Interviewer: The target is a DinB-like domain-containing protein from Rubinisphaera: MQDFKARLLHGLNTARNYTNELLSALSSESEWLHRATSGGNHALWIAGHLAVVDNAFIGRFDESRAWTDHDDWKTLFGKGSQPHDDAAAYPSVETIRETMAERRAVLLECLESCSDEDFLRELPPGAPPFLYDIASMFQMGAWHEGIHAGQLSIIHRQLGHPPLR

The starting minibinder is: MRRRFRNREELEEFFREFYEEEKEYIEDQYEKYGMDDEAYEWLMLMLEEMMEDRMEFYMDNYFER

A model of the two together, with the target as the first chain:
Amino acid sequence: MQDFKARLLHGLNTARNYTNELLSALSSESEWLHRATSGGNHALWIAGHLAVVDNAFIGRFDESRAWTDHDDWKTLFGKGSQPHDDAAAYPSVETIRETMAERRAVLLECLESCSDEDFLRELPPGAPPFLYDIASMFQMGAWHEGIHAGQLSIIHRQLGHPPLR
Amino acid sequence: MRRRFRNREELEEFFREFYEEEKEYIEDQYEKYGMDDEAYEWLMLMLEEMMEDRMEFYMDNYFER
């Protein structure tokens, strides 16, 4: 169990560090709104979406720590939302990145508090098939962010930034 | 009441389906859209590690009952 929790913590931290490195390379509004493909996501949406997803996972673990307001964030960044082409539709980059960090900190506290019994607690039906218990939720947290970091790496290359490594 | 996974083989089959779908998606993104080499290699490694970690956890805490 200690090794499993440690690996989950490592996965979440590694994914967020990579996300933050990619986002830190973006310096202008046009870079933040760049889409890799027609109809694809831009970095502003991806960043806000990661915060909304972290909040959703927080709520599945401990509802009392999830947002009770932020309906605008769920609309702007939630599953099924469409990225806007106008930066004015969004909170500032600073606000988004602060929110990402704040929700991630809470999510990591939740993970650190998990017992073996907590990890095996089943999630309600209606989640994607691979979100069936708390253990799977934390694994998918790192994987889901990794997928979006991959999308950010495509944006990063298309903008002409050198590889991070 | 039946558990989600009866044994190691059932868990492996469930995760292998996930693995194959995600691997195909990542390879497509890499080939078609130029995902960074580092991101690709990291994602493929993470996918392998998720299976190993899940198997270890479930063998220690789920199937021993």
């Amino acid at each position: 169990m200690q090794d499993f929790k440690a690996r989950l913590l490592h996965g979440l931290n590694t994914a967020r560090n990579y996300t933050n490195e990619l986002l830190s390379a973006l310096s202008s509004e046009s870079e933040w709104l760049h889409r890799a493909t027609s109809g694809g996501n831009h970095a502003l949406w991806i960043a806000g979406h990661l915060a909304v997803v972290d909040n959703a996972f927080i709520g599945r673990f401990d509802e009392s720590r999830a947002w009770t307001d932020h309906d605008d964030w769920k609309t702007l960044f939630g599953k099924g939302s469409q990225p806007h082409d106008d930066a004015a539709a969004y909170p500032s980059v600073e606000t988004i990145r602060e929110t990402m960090a704040e929700r991630r900190a809470v999510l990591l506290e939740c993970l650190e508090s998990c017992s073996d019994e907590d990890f095996l607690r089943e999630l309600p039906p209606g989640a994607p098939p691979f979100l069936y218990d708390i253990a799977s939720m934390f694994q998918m947290g790192a994987w889901h962010e990794g997928i979006h970091a991959g999308q950010l790496s495509i944006i990063h290359r298309q903008l002409g930034h050198p590889p991070l490594r | 009441m039946r558990r989600r996974f009866r044994n190691r083989e059932e868990l492996e089959e469930f995760f292998r389906e996930f693995y194959e779908e995600e691997k195909e998606y990542i390879e497509d993104q890499y080939e078609k859209y130029g995902m960074d080499d580092e991101a690709y290699e990291w994602l493929m490694l993470m996918l392998e590690e998720m299976m190993e970690d899940r198997m270890e956890f479930y063998m220690d805490n789920y199937f021993e009952r």

Designer: Every structure and every effect on binding here is a computational prediction, not a measurement.

Interviewer: The first step is R3L, in a binder loop. Good idea or bad idea for binding?

Designer: Bad idea; predicted binding drops. The arginine has no steady contact, and leucine only grazes target E122. The backbone of binder R2 even gains a hydrogen bond to that glutamate, so the contacts don't explain the drop. The starting design remains the current lead.

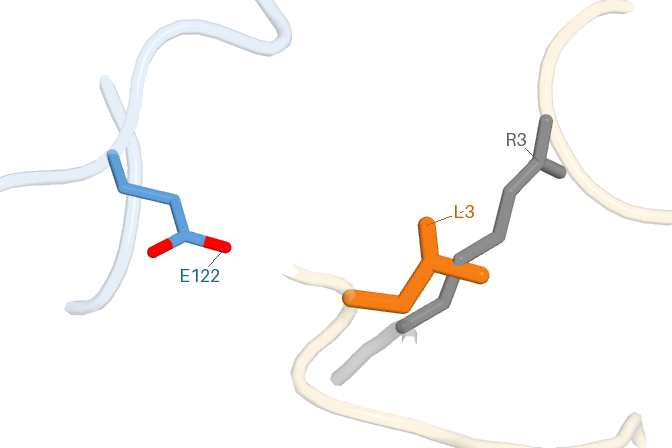
R3L near target E122, with the old side chain gray, the new one orange and target residues blue. In every panel, a dashed line is a polar contact in that particular model; the description keeps to bonds found in a majority of the models.

Interviewer: Does R54F, in the binder's second helix, weaken or strengthen the association?

Designer: It weakens it, in the prediction. Arginine hydrogen-bonds to target Y132 and Q139. Phenylalanine rests against target F4, A135, S136 and Q139 but cannot make those bonds, and binder M50 loses its backbone bond to Q139. The extra packing apparently doesn't repay the polar losses.

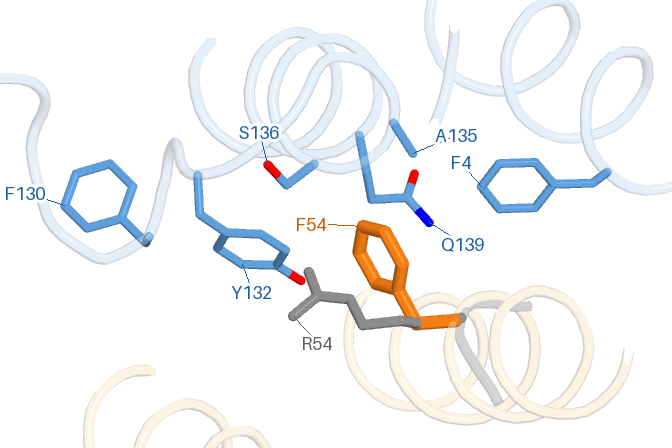
R54F with target F4, Y132, A135, S136 and Q139.

Interviewer: Is E22K with Y25N, both in the first helix, deleterious?

Designer: Yes, severely, by the computed result. Lysine still touches target W143 but lacks the glutamate's hydrogen bond to it, while the shorter asparagine gives up the tyrosine's contact with target I147. Either loss could be responsible.

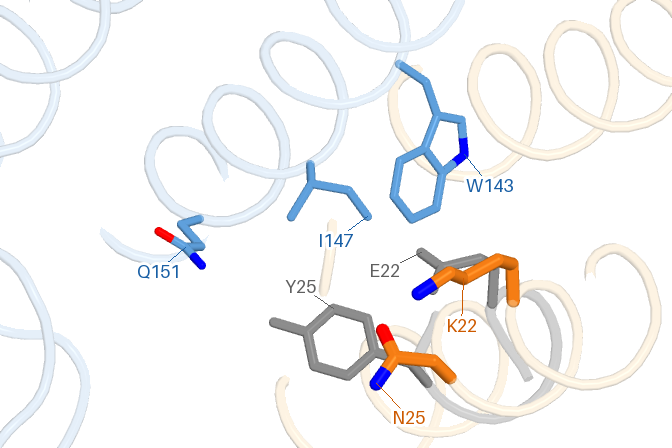
E22K and Y25N with target W143, I147 and Q151.

Interviewer: Is complex formation favoured or disfavoured by L43T, in the second helix?

Designer: Strongly disfavoured, as modelled. Leucine lies against target W143 and G146, whereas threonine reaches only W143. Glycine leaves room on a helix surface, and the shorter, more polar threonine probably fills it poorly.

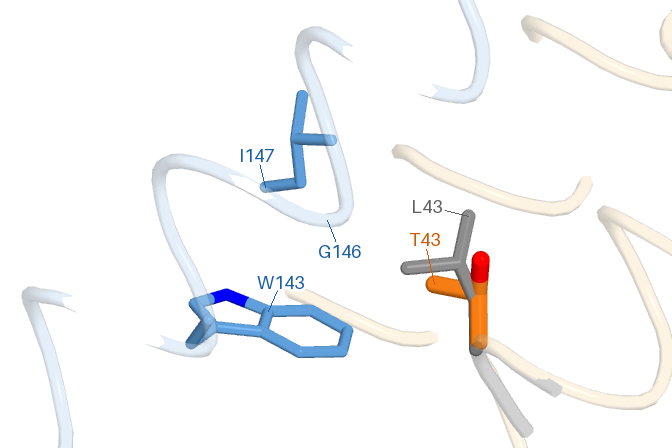
L43T with target W143, G146 and I147.

Interviewer: Is E22D together with M46Q bad news for binding?

Designer: Yes, very bad news in the prediction. Aspartate keeps the charge but loses the hydrogen bond to target W143. In the second helix, glutamine abandons methionine's packing against target A142 and W143, and only brushes G11. Both changes plausibly loosen the hold around that tryptophan.

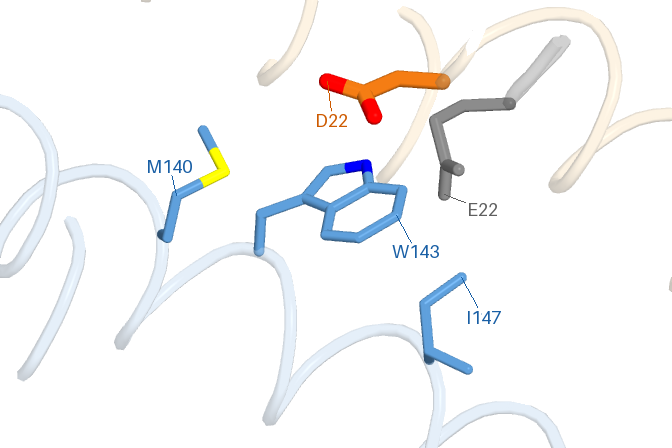
E22D with target M140, W143 and I147.

Interviewer: Does F18Y, in the first helix, push affinity up or down?

Designer: Down, computationally. Phenylalanine nestles against target F130, M140 and W143. Tyrosine keeps F130 and hydrogen-bonds to W143, but no longer packs against M140 or W143. A hydroxyl seems a poor fit in this greasy spot, even with a partner.

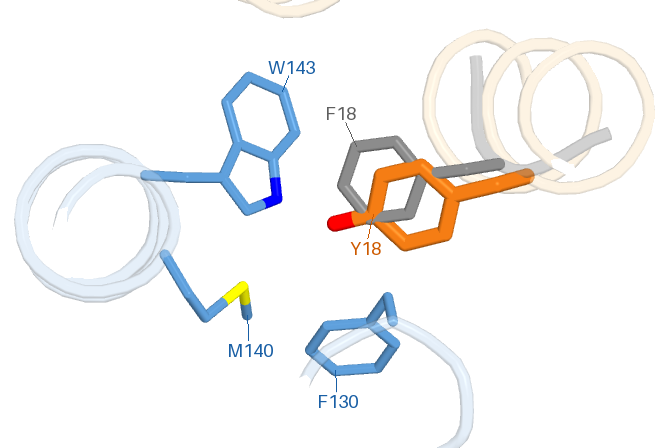
F18Y with target F130, M140 and W143.

Interviewer: D36T with W42F: good idea or bad?

Designer: Good idea; predicted affinity rises, and this becomes the current lead. In the loop between the helices, threonine keeps the contact with target R157 and adds packing and a backbone hydrogen bond to S153. In the second helix, phenylalanine retains target T14, A15 and Y18, giving up G146. Binder E38 and A39 also gain hydrogen bonds, to target L164 and Y18 respectively. This end may seat better, though neither mutation can be credited alone.

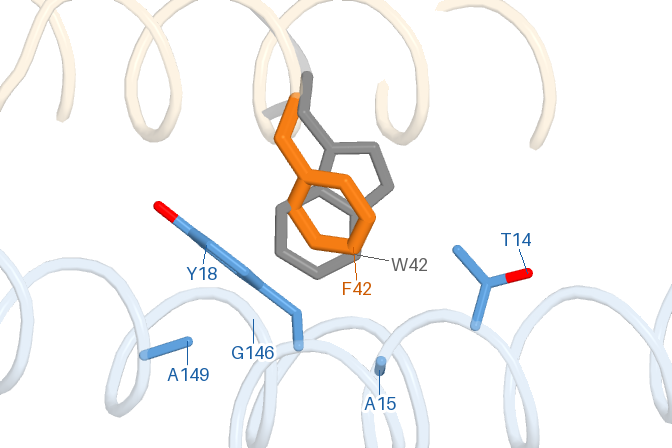
W42F with target T14, A15, Y18 and G146.

Interviewer: Does E22T weaken or strengthen the association?

Designer: It weakens it greatly, as modelled. Threonine touches target W143 without the glutamate's hydrogen bond, and binder L43 and L47 lose their packing on that ring. This mutation stands alone, so it suggests that glutamate's reach and chemistry help organise the patch.

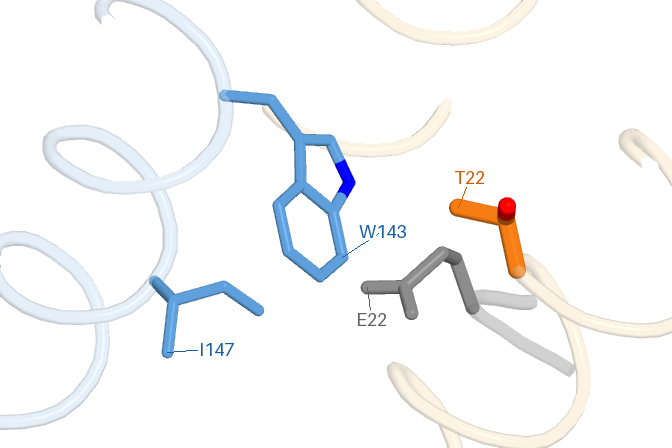
E22T with target W143 and I147.

Interviewer: Is Y33V, late in the first helix, deleterious?

Designer: No, it is predicted to be neutral. Tyrosine only skims target I154, and valine sits against it, apparently to little effect. The current lead keeps its tyrosine.

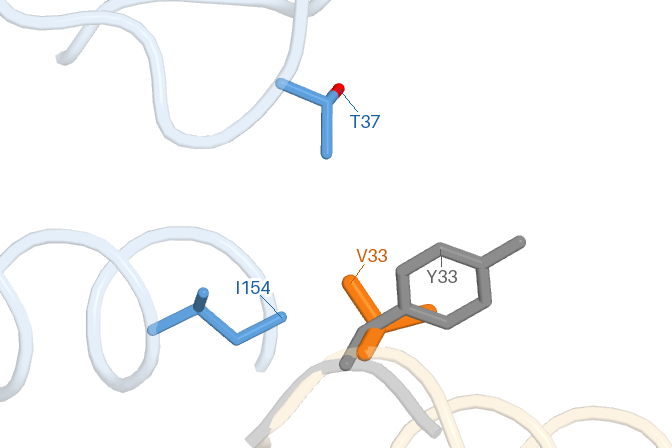
Y33V with target T37 and I154.

Interviewer: Is complex formation favoured or disfavoured by D60W, toward the end of the second helix?

Designer: Favoured, in the prediction, and it joins the current lead. Aspartate hardly meets target M1, and tryptophan hardly meets target D116, so direct contact explains little. Binder Y58 and N61 now settle against target L120, although binder R54 loses its bond to target Y132. The benefit may be indirect, through how the helix end sits.

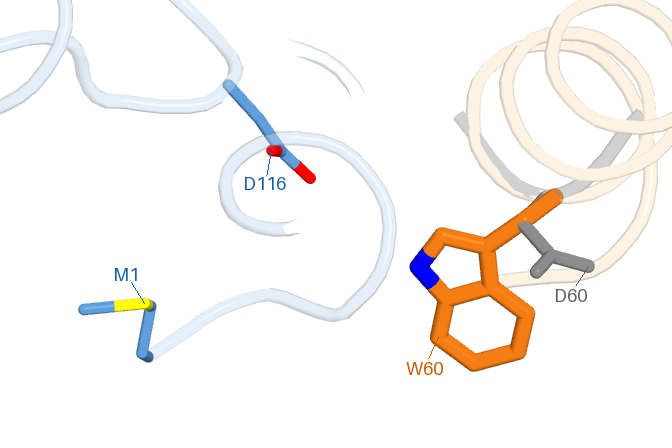
D60W with target M1 and D116.

Interviewer: Is M46L bad news?

Designer: Neither good nor bad; computed binding holds steady. Leucine loses methionine's contact with target A142 but stays on W143, which the earlier glutamine did not. Hydrophobic cover of that ring may be what counts. Methionine stays.

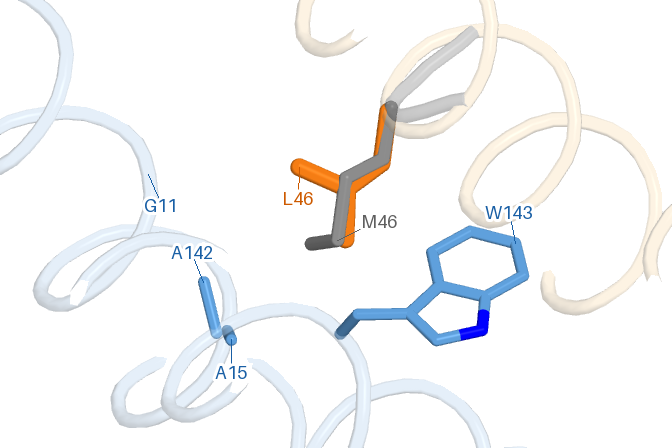
M46L with target A15, A142 and W143.

Interviewer: Does M46L combined with R54F push affinity up or down?

Designer: Down, as predicted. Leucine again keeps only target W143. Phenylalanine again spreads over target F4, A135, S136 and Q139, sacrificing the hydrogen bond to Q139. Since M46L alone is neutral, R54F is the likely cause.

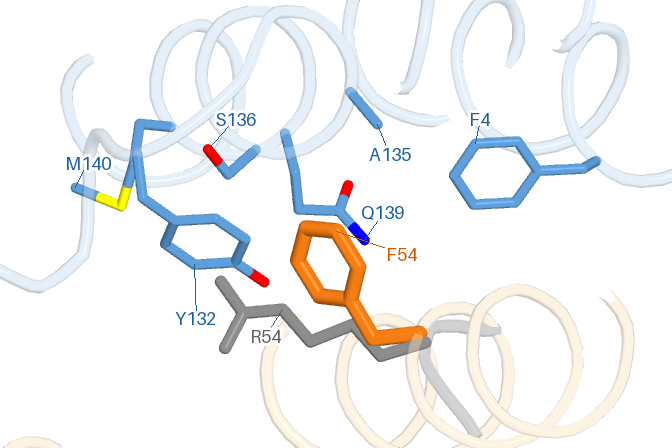
R54F with target F4, A135, S136 and Q139.

Interviewer: F42N with Y58F, both in the second helix: good idea or bad?

Designer: Bad idea; predicted binding falls sharply. Small, polar asparagine leaves target T14 and A15 and scarcely reaches Y18. At binder position 58, removing the hydroxyl costs the hydrogen bonds to target Y132 and D133, and the L120 contact goes too. The damage can't be divided between them.

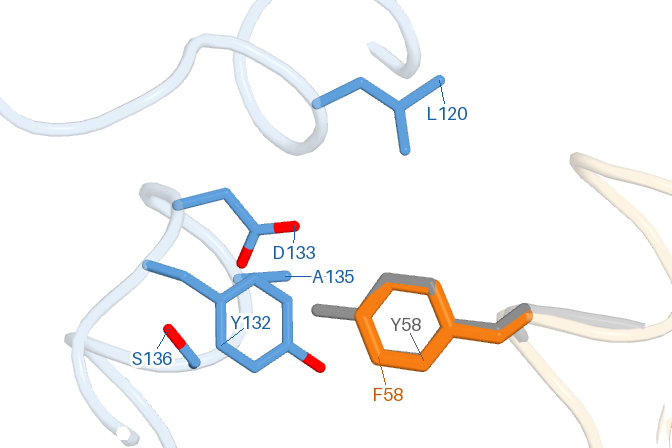
Y58F with target L120, Y132 and D133.

Interviewer: Does F18I with M35F weaken or strengthen the association?

Designer: It strengthens it, as modelled, giving a new current lead. Isoleucine stays nonpolar and keeps target F130, trading M140 and W143 for Y132. In the connecting loop, methionine's glancing contacts give way to a ring lying on target I147 and G150. Binder E21 gains target P129, and binder E22 and Y25 gain F130. Better hydrophobic fit is a plausible reason, but the credit belongs to the pair.

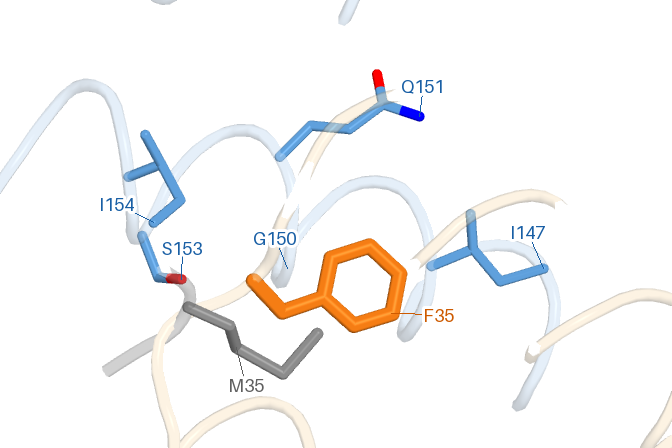
M35F with target I147, G150, S153 and I154.

Interviewer: Is F15I with A39G deleterious?

Designer: No, the computed effect is neutral. In the first helix, isoleucine loses phenylalanine's contact with target Y132. In the second, glycine only grazes target Y18, where alanine packs. Those contacts may be dispensable, or offset by a hydrogen bond from binder Y58 to Y132. Neither mutation is kept.

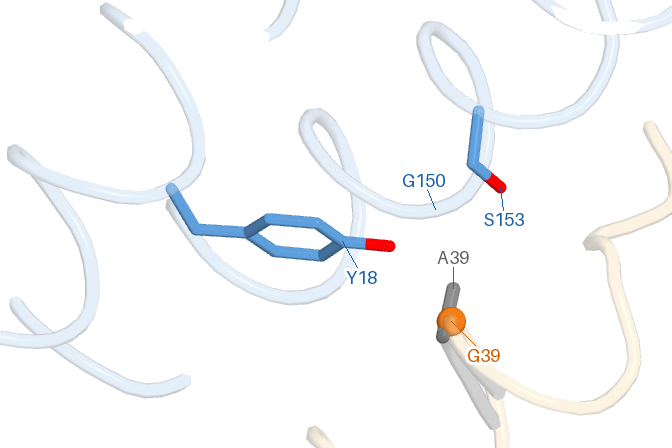
A39G with target Y18, G150 and S153.

Interviewer: Is complex formation favoured or disfavoured by E22D with R54L?

Designer: Disfavoured, the prediction says. Aspartate touches target F130 and W143 just as glutamate does; in the current lead, neither hydrogen-bonds to W143. Leucine, like phenylalanine before it, gains packing but loses the bond to target Q139, and binder M50 loses its own. That fits a need for polarity at position 54, though aspartate may contribute.

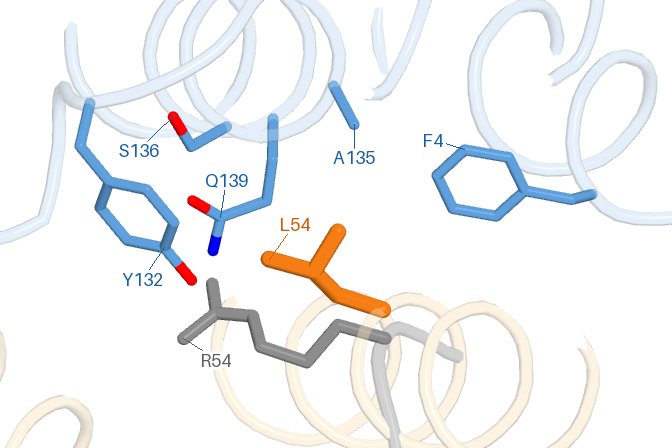
R54L with target F4, A135, S136 and Q139.

Interviewer: Is F35Q with L43P bad news?

Designer: Yes, predicted binding declines. Glutamine gives up the ring's seat on target I147 and G150. Proline keeps target G146 and I147 but loses W143, and it tends to strain helices. Binder T36 also lets go of target S153, so there are several possible causes.

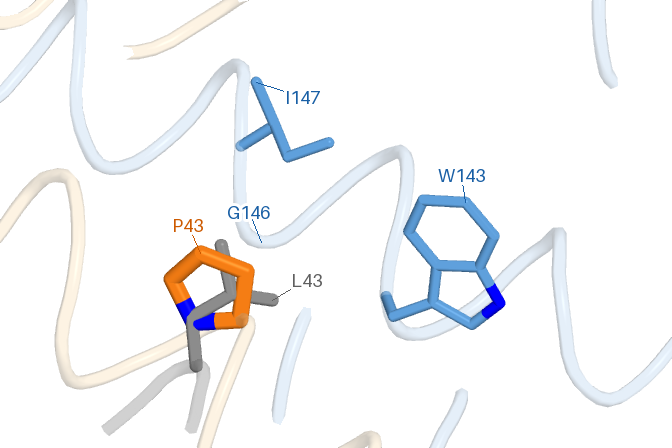
L43P with target W143, G146 and I147.

Interviewer: Does R3K with E38R push affinity up or down?

Designer: Down, in the modelling. By now binder R3 forms a salt bridge with target E122, which lysine doesn't maintain. Early in the second helix, E38 pairs with target R157 and touches R165; arginine lies against target Y18 instead. Both lost salt bridges could matter, and a positive charge probably suits that arginine-rich patch poorly.

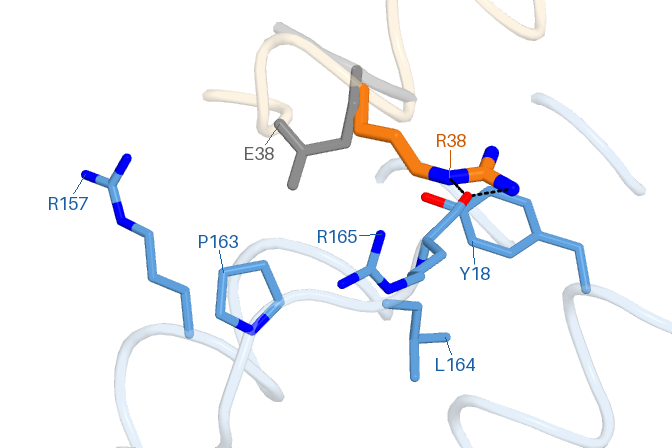
E38R with target Y18, R157 and R165.

Interviewer: A39F: good idea or bad?

Designer: Bad idea; expected binding drops. Phenylalanine keeps alanine's contact with target Y18 and adds A149 and G150, but binder T36 loses its hydrogen bonds and packing with target S153. The bulky ring probably pushes the neighbouring loop away.

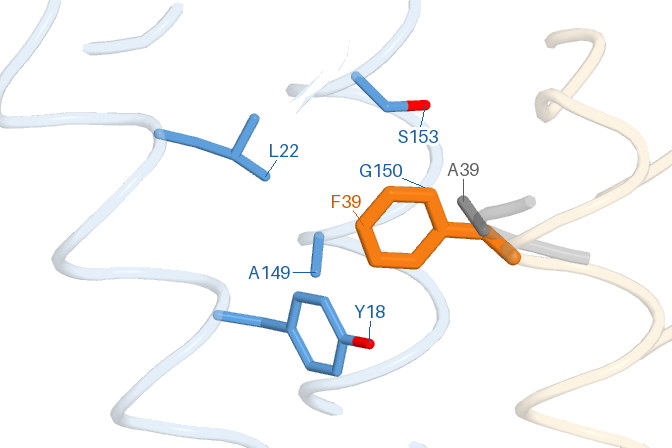
A39F with target Y18, A149, G150 and S153.

Interviewer: Which design comes out best overall?

Designer: The one carrying F18I, M35F, D36T, W42F and D60W. Its predicted binding is far better than the start's, and its interface is modelled with confidence.

Its sequence is: MRRRFRNREELEEFFREIYEEEKEYIEDQYEKYGFTDEAYEFLMLMLEEMMEDRMEFYMWNYFER

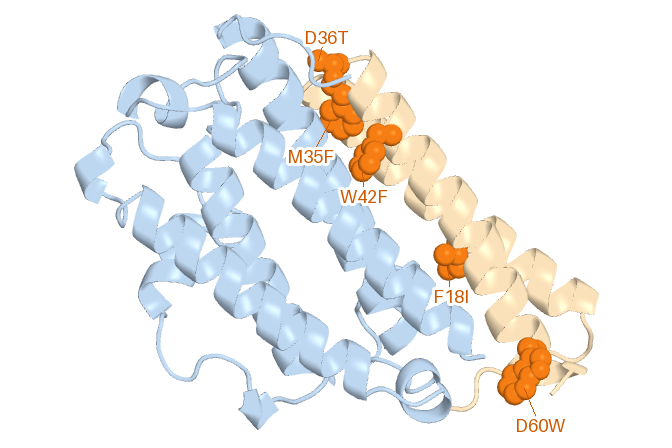
The final complex, with the target pale blue, the binder pale orange and the side chains that differ from the start as orange spheres.

Interviewer: What does this target want from a binder?

Designer: The predictions favour hydrophobic cover of the target helix bearing W143, G146, I147 and G150. On the binder, that means leucine at 43 and methionine or leucine at 46, with the long glutamate at 22 and tyrosine at 25 alongside. The best design also puts phenylalanine at 35 on that helix, phenylalanine at 42 against target T14 and Y18, and isoleucine at 18 against target F130 and Y132, though each arrives with a partner mutation. Tryptophan at 60 seems to help indirectly.

Around that core, they favour matched polar groups: binder R54 for target Q139, and probably binder T36 for S153, Y58 for D133, E38 for R157 and R3 for E122. Binder position 39 is best kept small, while 33 accepts tyrosine or valine.

They argue against shortening E22, making R54 hydrophobic, crowding position 39, or putting polar side chains into the hydrophobic core. Extra packing is a poor bargain in these models when it costs the hydrogen bonds to target Q139 or S153.